# Antibody recognition of a bacterial substrate-binding domain

A helical phenylalanine was the landmark of this site, offering its ring to both chains of an antibody Fv. It belonged to a substrate-binding domain-containing protein from Pseudomonadota, which also presented aliphatic strand residues and acidic helical ones. All structures and outcomes described here were computed by structure prediction, and none was measured.

Target sequence: MKNIKLLGSAMLVSLALFSQSSLAKEYKIGASLLTQQHPFYIDLANAMKEEAKKDNVNLSVSIANQDLNKQLSDVEDFITKKVDAIIVSPVDSKGVQAAIIKADKAGIPVITVDVAAEGVPVVSHVATG

Starting Fv: VH: QVQLVQSGAEVKKPGASVKVSCKVSGYNAKYRAIHWVRQAPGKGLEWMGGFIPVLRLRIYAQKFQGRVTMTEDTSTDTAYMELSSLRSEDTAVYYCATSRIRRLFDTEFDPWGQGTLVTVSS VL: QSVVTQPPSVSAAPGQKVTISCSGSSSNIGALYVSWYQQLPGTAPKLLIYDNKRSSSGIPDRFSGSKSGTSATLGITGLQTGDEADYYCGTADAITFSAVFGGGTKLTVL

Co-folded model of the target and the binder:
């Protein structure tokens, strides 16, 4: 690469970066769900994925599989990635409190999903519009 | 605090559409959702759907799927509900309301807008 | 809504107590939280009770809520003529991902 062509490439890159910065921000959501074995959480994840297609949303879904340490790691990873929001289906409501507080201090809202999983019938469809 | 002010009453013919507005003040989208609830004359409350801005998530009641669209304009802090293919049974007062979203699917609706009467007649 | 039911009406004399029931299922009242609303004639609903607690200190302490299994109850003691209104329970349903209201209960103070 010669200096003159490198200079021209740098100018084009600067213009592209300026144009890119005026585009809509990608919105990032992290979800750490209690289990994949209950239809409710499958349907919730699918509804969020369908809505994400409409709104320039990057949705990352992790399954805690009822493992608290896995869920704490999920939340920490989402904080490090600077996601815009976190959804948590708590493995242990008290056990996740410190992670929720840490996310809140980082300015990242945490929404919990605490649904009694046993006894909820299988859901065949979730409407998102 | 949070206040919701809705657009005025409307009269529509069957087959038309209506778009009701809900201007929201004092609203923090990080921690609140907007819901639409209607009430036909002499009838009970009927949830139509909701929008959770922090999750970019819209959920419509199955009864209204395909006929309802809920949108927002963040530059004017205004939420909209549009109902298409109107029928006489869509005659109702349409409310917007907010909820907290500390827990997903919280039905803690407070406050409510004043309501918008939509009359569908030929 | 048909999936969450309330008695269509209740009545009692001033100063007495009344309860209003709200019956649902394991997918709604049994799994999620219950709210109660008062609707005076010609007005928007007003939140009274959420998760069995008064929504604010502005709600008189003679209003109370409880939940057991798939049923919830609104209690009103010391009835006043100003308590005549329609009362609704509300909850969410984990199958449909929807909010759902009971059919409403007209309270008459006689």
């Amino acid at each position: 690469m010669k200096n003159i062509k490198l200079l021209g490439s740098a100018m084009l890159v600067s213009l592209a970066l300026f144009s890119q910065s005026s585009l809509a921000k990608e919105y990032k959501i992290g979800a750490s769900l209690l289990t994949q074995q209950h239809p409710f959480y499958i349907d919730l994840a699918n509804a969020m994925k369908e809505e994400a297609k409409k709104d320039n949303v990057n949705l990352s879904v992790s399954i805690a599989n009822q493992d608290l340490n896995k869920q704490l790691s999920d939340v920490e990873d989402f904080i490090t990635k600077k996601v815009d929001a976190i959804i948590v289906s708590p493995v242990d409501s008290k056990g996740v409190q410190a992670a929720i507080i840490k996310a809140d201090k980082a300015g990242i809202p945490v929404i919990t999903v605490d649904v009694a999983a046993e006894g909820v019938p299988v859901v065949s469809h979730v409407a998102t519009g | 605090q949070v206040q919701l002010v809705q657009s005025g009453a409307e009269v529509k013919k069957p087959g038309a559409s209506v778009k009701v507005s809900c201007k929201v003040s004092g609203y923090n989208a990080k921690y609140r959702a907007i819901h639409w609830v209607r009430q036909a004359p002499g009838k009970g409350l009927e949830w139509m759907g909701g929008f959770i801005p922090v999750l970019r998530l819209r959920i419509y009641a199955q009864k209204f799927q395909g006929r309802v669209t809920m949108t927002e304009d963040t530059s004017t802090d205004t939420a909209y509900m549009e109902l298409s293919s109107l029928r006489s049974e869509d005659t109702a007062v349409y409310y917007c309301a907010t909820s907290r979203i500390r827990r997903l699917f919280d039905t803690e609706f407070d406050p409510w807008g004043q309501g918008t009467l939509v009359t569908v007649s030929s | 809504q048909s999936v969450v039911t309330q008695p269509p009406s209740v009545s009692a004399a001033p100063g007495q107590k009344v309860t209003i029931s709200c019956s649902g299922s394991s997918s709604n009242i049994g799994a999620l939280y219950v709210s109660w609303y008062q609707q005076l004639p010609g007005t928007a609903p007003k939140l009274l009770i959420y998760d069995n607690k008064r929504s604010s200190s502005g709600i008189p302490d003679r209003f109370s809520g409880s939940k057991s299994g798939t049923s919830a109850t609104l209690g009103i003691t010391g009835l006043q003529t100003g308590d005549e209104a329609d009362y609704y329970c509300g909850t969410a349903d984990a199958i449909t991902f929807s909010a759902v209201f009971g059919g409403g209960t007209k309270l008459t103070v006689l």

The prefixes H: and L: mark the antibody's heavy and light chains, and target residues have no prefix. Numbering is sequential along each chain. Each candidate was built on and compared with the baseline, the best design so far, and its changes were kept only where stated.

## Candidate 1: H:E108D

H:E108D left the prediction essentially unchanged. Neither glutamate nor the shorter aspartate made lasting contact with the target from this CDR-H3 position, and the charge was conserved.

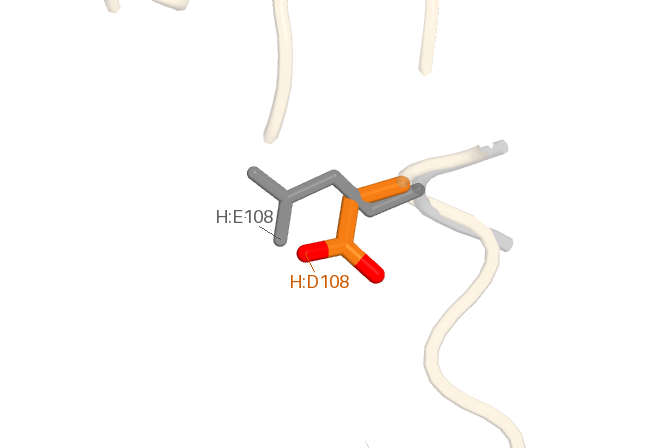
H:E108D is shown with the old side chain gray and the new one orange; target residues, blue in close-ups, are too distant to appear. In every panel, a dashed line is a polar contact in that particular model; some don't hold up in repeat predictions, and the text doesn't count them.

## Candidate 2: H:L55Y

H:L55Y brought a large predicted loss. The CDR-H2 leucine had nestled against I29, I87 and I111 on the target's strands, whereas the tyrosine variant could not be placed reliably. This aliphatic patch may have had no room for a long, rigid ring with a polar tip.

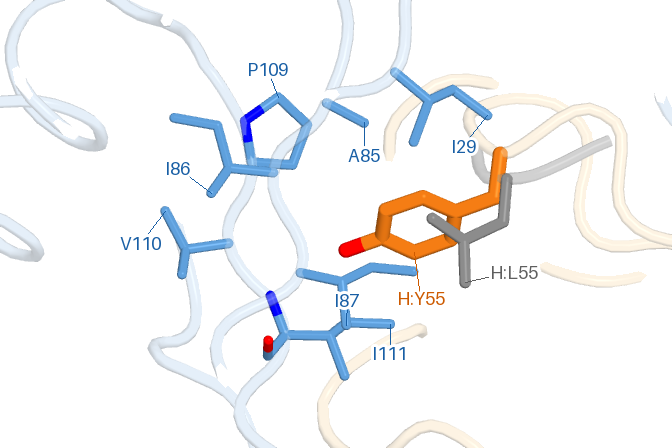
H:L55Y is shown among target residues including I29, I87 and I111.

## Candidate 3: H:I101V

With H:I101V, the design scored level with the baseline. Valine preserved the CDR-H3 contact with I111, suggesting that isoleucine's extra carbon was dispensable. Packing of H:Y31 on P109 and H:R56 on D55 disappeared without evident cost.

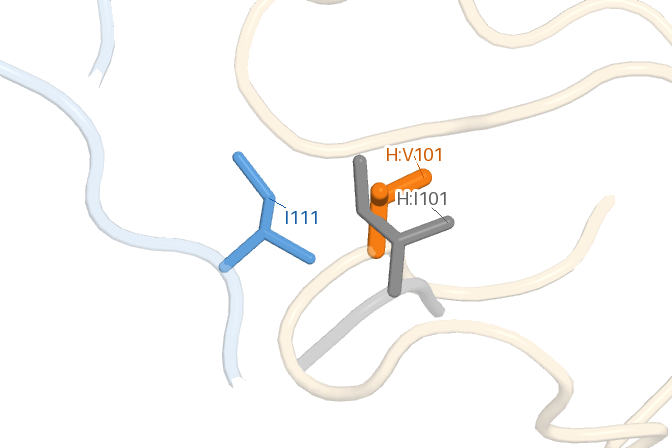
H:I101V is shown beside I111, with the old binder laid onto the new pose.

## Candidate 4: H:R103T/L:A94K/L:F97V

The modelled interface deteriorated sharply with H:R103T/L:A94K/L:F97V. In CDR-H3, threonine rested on T112, which arginine had only grazed. In CDR-L3, however, valine gave up phenylalanine's contacts with F40, D43 and L44, and lysine merely brushed F40 and V115 where alanine had packed against F40 and V120. The antibody shifted, and L:I95 left P121. Poorer nonpolar cover for F40 was a plausible cause, though no change was isolated.

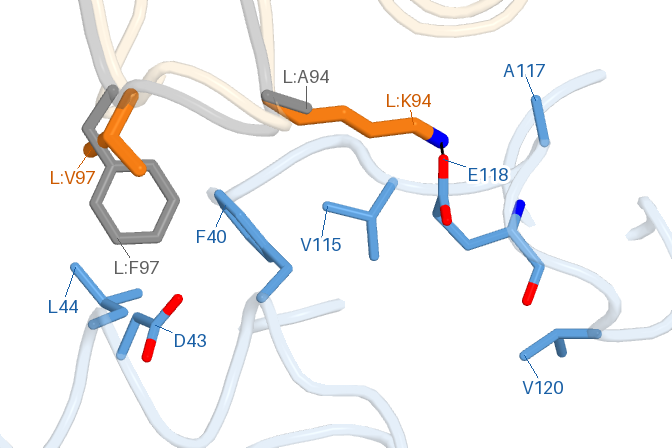
L:A94K/L:F97V is shown with target residues including F40, D43, L44 and V120.

## Candidate 5: H:L55R/L:S26T/L:F97L

H:L55R/L:S26T/L:F97L scored far below the baseline and yielded no dependable binding geometry. Previously, H:L55 had met the strand isoleucines, L:S26 in CDR-L1 had hydrogen-bonded to the G119 backbone, and L:F97 had lain on the F40 helix. Burying arginine's charge among isoleucines was a likely liability, but its effect could not be separated.

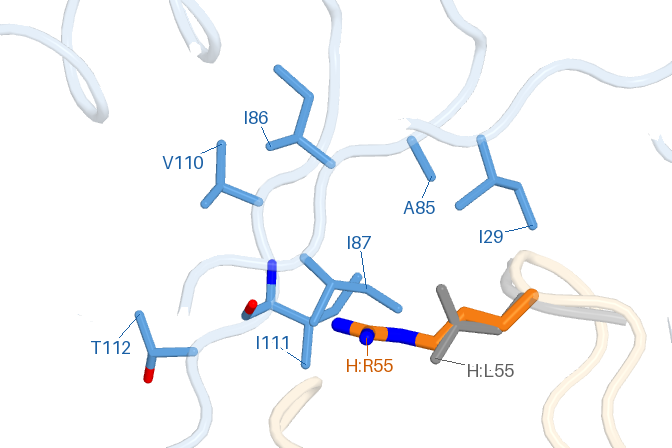
H:L55R is shown near I29, I87 and I111, with the variant laid onto the earlier pose.

## Candidate 6: H:I52V/H:I101A/L:F97L

H:I52V/H:I101A/L:F97L came out ahead in the prediction and became the baseline. Position H:52 in CDR-H2 had no persistent contact before or after, H:A101 relinquished I111, and L:L97 kept F40 and D43 but lost L44. Elsewhere, H:R102 gained a salt bridge to D104, while H:K30 lost its hydrogen bond to the G107 backbone, H:L55 left I29, and H:R56 left D55.

Smaller side chains may have let the loops settle into a position that allowed the salt bridge. The credit belonged to the combination.

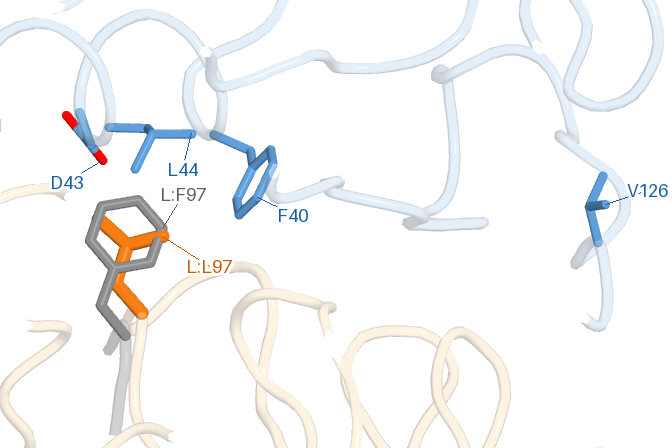
L:F97L is shown with F40, D43, L44 and V126.

## Candidate 7: L:L97S

L:L97S was expected to reduce affinity. Serine still touched F40 and replaced leucine's packing against D43 with a hydrogen bond, while L:A94 picked up V115. The new bond, formed in competition with water, probably did not repay the lost nonpolar surface.

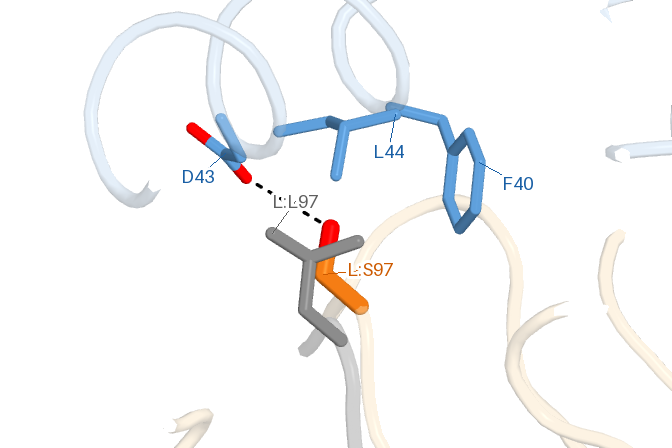
L:L97S is shown beside F40, D43 and L44.

## Candidate 8: H:R56S/L:A31I/L:L32M

A large predicted loss followed H:R56S/L:A31I/L:L32M. In CDR-H2, arginine had lain against Y27 and V57, whereas serine only skimmed E51 and D55. In CDR-L1, L:I31 kept the backbone hydrogen bond with A116 but packed against H38 and V115 instead of A116 and A117. L:M32 retained V115 and added F40.

The antibody moved, separating H:L104 from L44 while bringing H:L55 to I29, H:R102 to I111 and H:F105 to L44. These additions may not have offset the shift or the vacancy beside Y27 and V57.

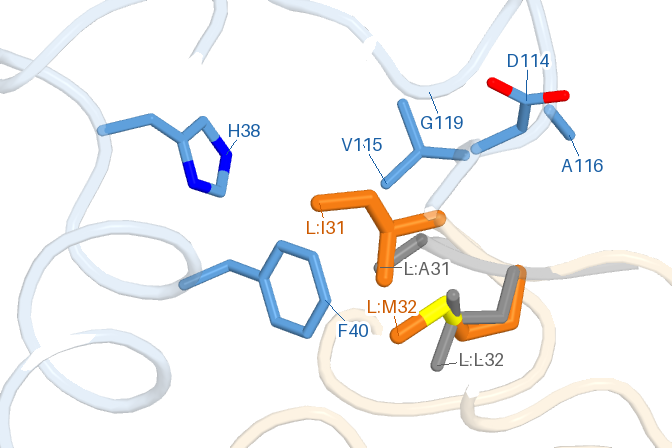
L:A31I/L:L32M is shown near H38, F40, V115 and A116, with the old binder laid onto the new pose.

## Candidate 9: H:F105Y/L:A31V/L:Y33N

H:F105Y/L:A31V/L:Y33N fell far behind in the prediction, leaving the antibody's placement uncertain. In the baseline, H:F105 in CDR-H3 had touched F40, while in CDR-L1, L:A31 had met A116 and A117 and L:Y33 had met H125. A hydroxyl near F40, branching beside the A116 backbone bond, or loss of the ring at H125 could each have contributed.

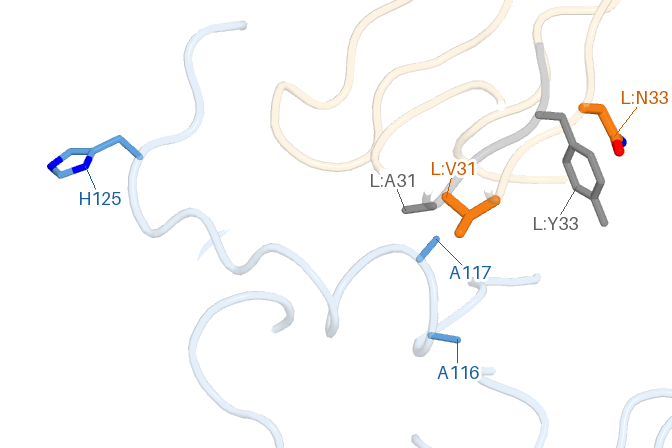
L:A31V/L:Y33N is shown with A116, A117 and H125.

## Candidate 10: L:A94I

The modelled interface improved with L:A94I, which was carried forward. Alanine had reached only F40, but isoleucine spanned F40 and V115, plausibly filling a nonpolar gap between helix and loop. H:F105 also regained L44, and the H:R58 backbone formed a hydrogen bond to E51.

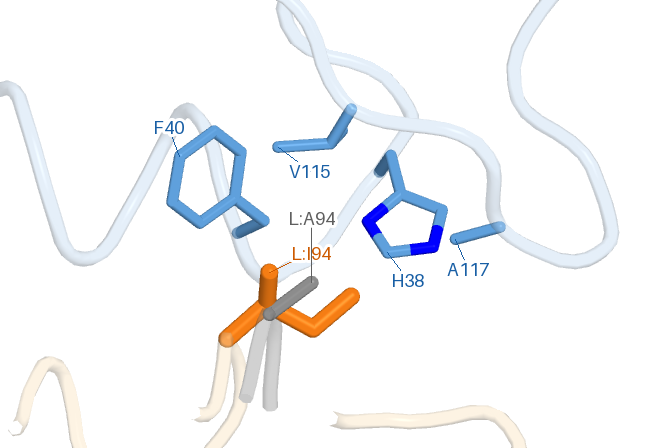
L:A94I is shown with H38, F40, V115 and A117.

## Candidate 11: H:K30R/H:L55V/L:S26A

H:K30R/H:L55V/L:S26A scored below the baseline. Arginine maintained the CDR-H1 contact with P109, valine retained I87 and I111, and alanine lost only a glancing touch on A116. Nearby, H:R56 gained I29, but E51 lost its packing with H:L57 and its bond to the H:R58 backbone. The shorter valine might have displaced CDR-H2, although the accompanying changes left this uncertain.

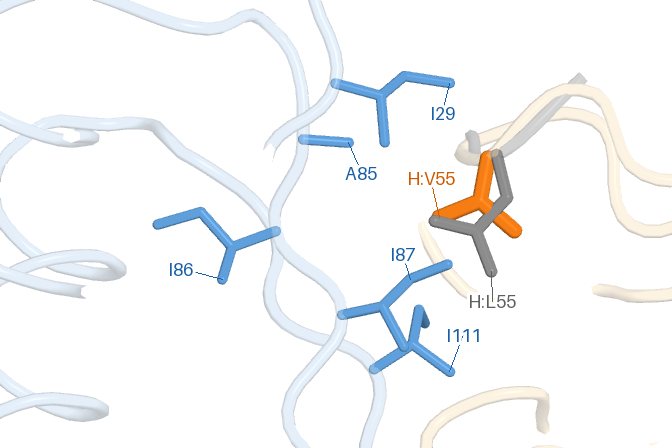
H:L55V is shown among target residues including I29, I87 and I111.

## Candidate 12: H:L55Y

On the newer baseline, H:L55Y was again expected to reduce affinity greatly. Leucine's packing against I87 and I111 gave way to a complex with no trustworthy arrangement. The repetition strengthened the inference that tyrosine fitted this patch poorly.

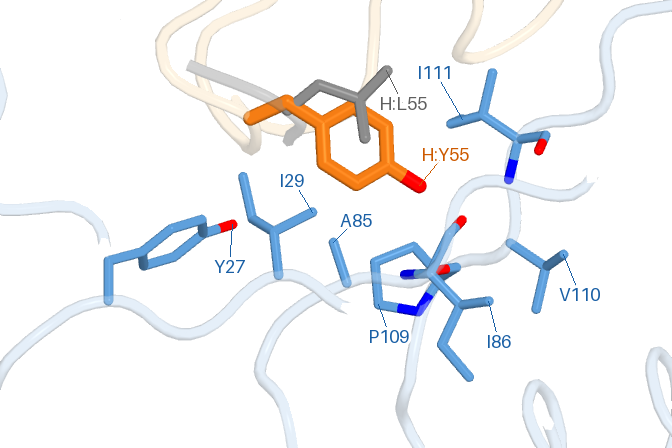
H:L55Y is shown near Y27, I29, P109 and I111, with the variant laid onto the earlier pose.

## Candidate 13: H:R56H

H:R56H produced a predicted gain and joined the baseline. Histidine preserved arginine's contacts with Y27 and V57, and added both packing and a hydrogen bond with D55. Its compact polar ring seemed suited to a spot where nonpolar side chains bordered a carboxylate.

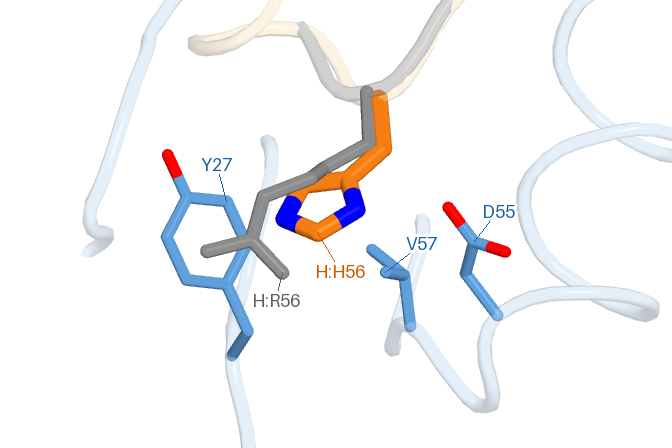
H:R56H is shown with Y27, D55 and V57.

## Candidate 14: H:Y31V

H:Y31V made no appreciable difference to the prediction. The CDR-H1 tyrosine had packed against P109 and V110 and hydrogen-bonded to D104 and the V110 backbone. Valine simply leaned on P109 and I111. Either the bonds were worth little or the new packing compensated, and tyrosine stayed.

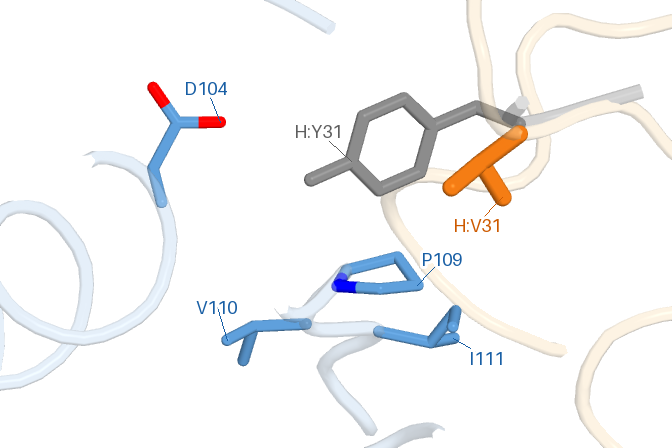
H:Y31V is shown with D104, P109, V110 and I111.

## Candidate 15: H:F105W

H:F105W scored far below the baseline. Tryptophan kept phenylalanine's contacts with F40 and L44 and added V113, while L:A31 gained A117. The contacts did not explain the loss, though the larger ring may have strained the fit.

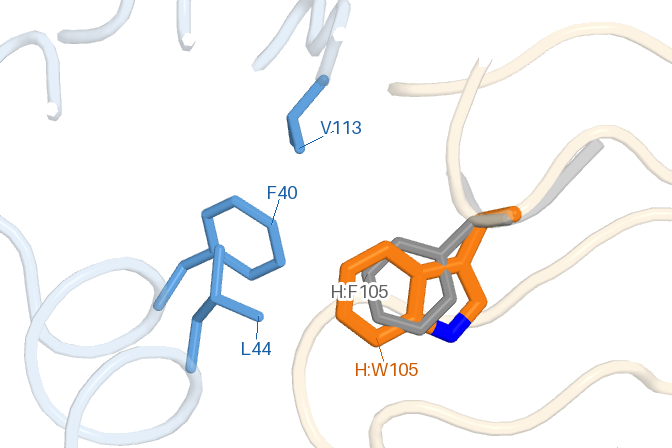
H:F105W is shown with F40, L44 and V113.

## The resulting design

The best design carried H:I52V/H:R56H/H:I101A/L:A94I/L:F97L. It scored far above the starting Fv, and its interface was predicted with confidence.

Final Fv: VH: QVQLVQSGAEVKKPGASVKVSCKVSGYNAKYRAIHWVRQAPGKGLEWMGGFVPVLHLRIYAQKFQGRVTMTEDTSTDTAYMELSSLRSEDTAVYYCATSRARRLFDTEFDPWGQGTLVTVSS VL: QSVVTQPPSVSAAPGQKVTISCSGSSSNIGALYVSWYQQLPGTAPKLLIYDNKRSSSGIPDRFSGSKSGTSATLGITGLQTGDEADYYCGTADIITLSAVFGGGTKLTVL

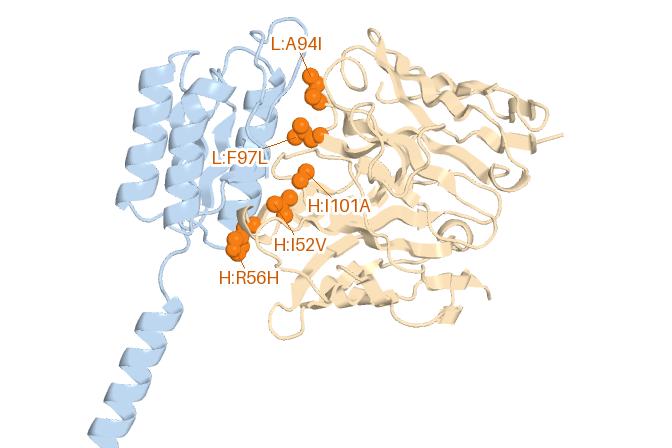
The final complex is shown with the target pale blue, the antibody pale orange and the side chains that differ from the start as orange spheres.

## What the target asked of a binder

Around F40, the predictions favored nonpolar side chains of the proper size: isoleucine at L:94 reaching V115, leucine at L:97 beside D43, and phenylalanine at H:105 reaching L44. In CDR-H2, they favored leucine at H:55 against I87 and I111, and histidine at H:56 among Y27, D55 and V57.

The final model also joined the backbones of H:R102 and H:L104 to T112, and set the H:L104 side chain against L44 and V113. Salt bridges linked H:R102 to D104 and H:R58 to E51 and D55. These antibody residues were never varied, so their importance rested on contacts alone. By contrast, H:31, H:101 and H:108 tolerated smaller side chains.

The predictions disfavored tyrosine at H:55, tryptophan at H:105 and serine at L:97. Combined changes also argued, less firmly, against positive charge at H:55 or L:94 and against serine at H:56. Matching each patch in size and polarity was a better guide to predicted affinity than adding contacts or hydrogen bonds.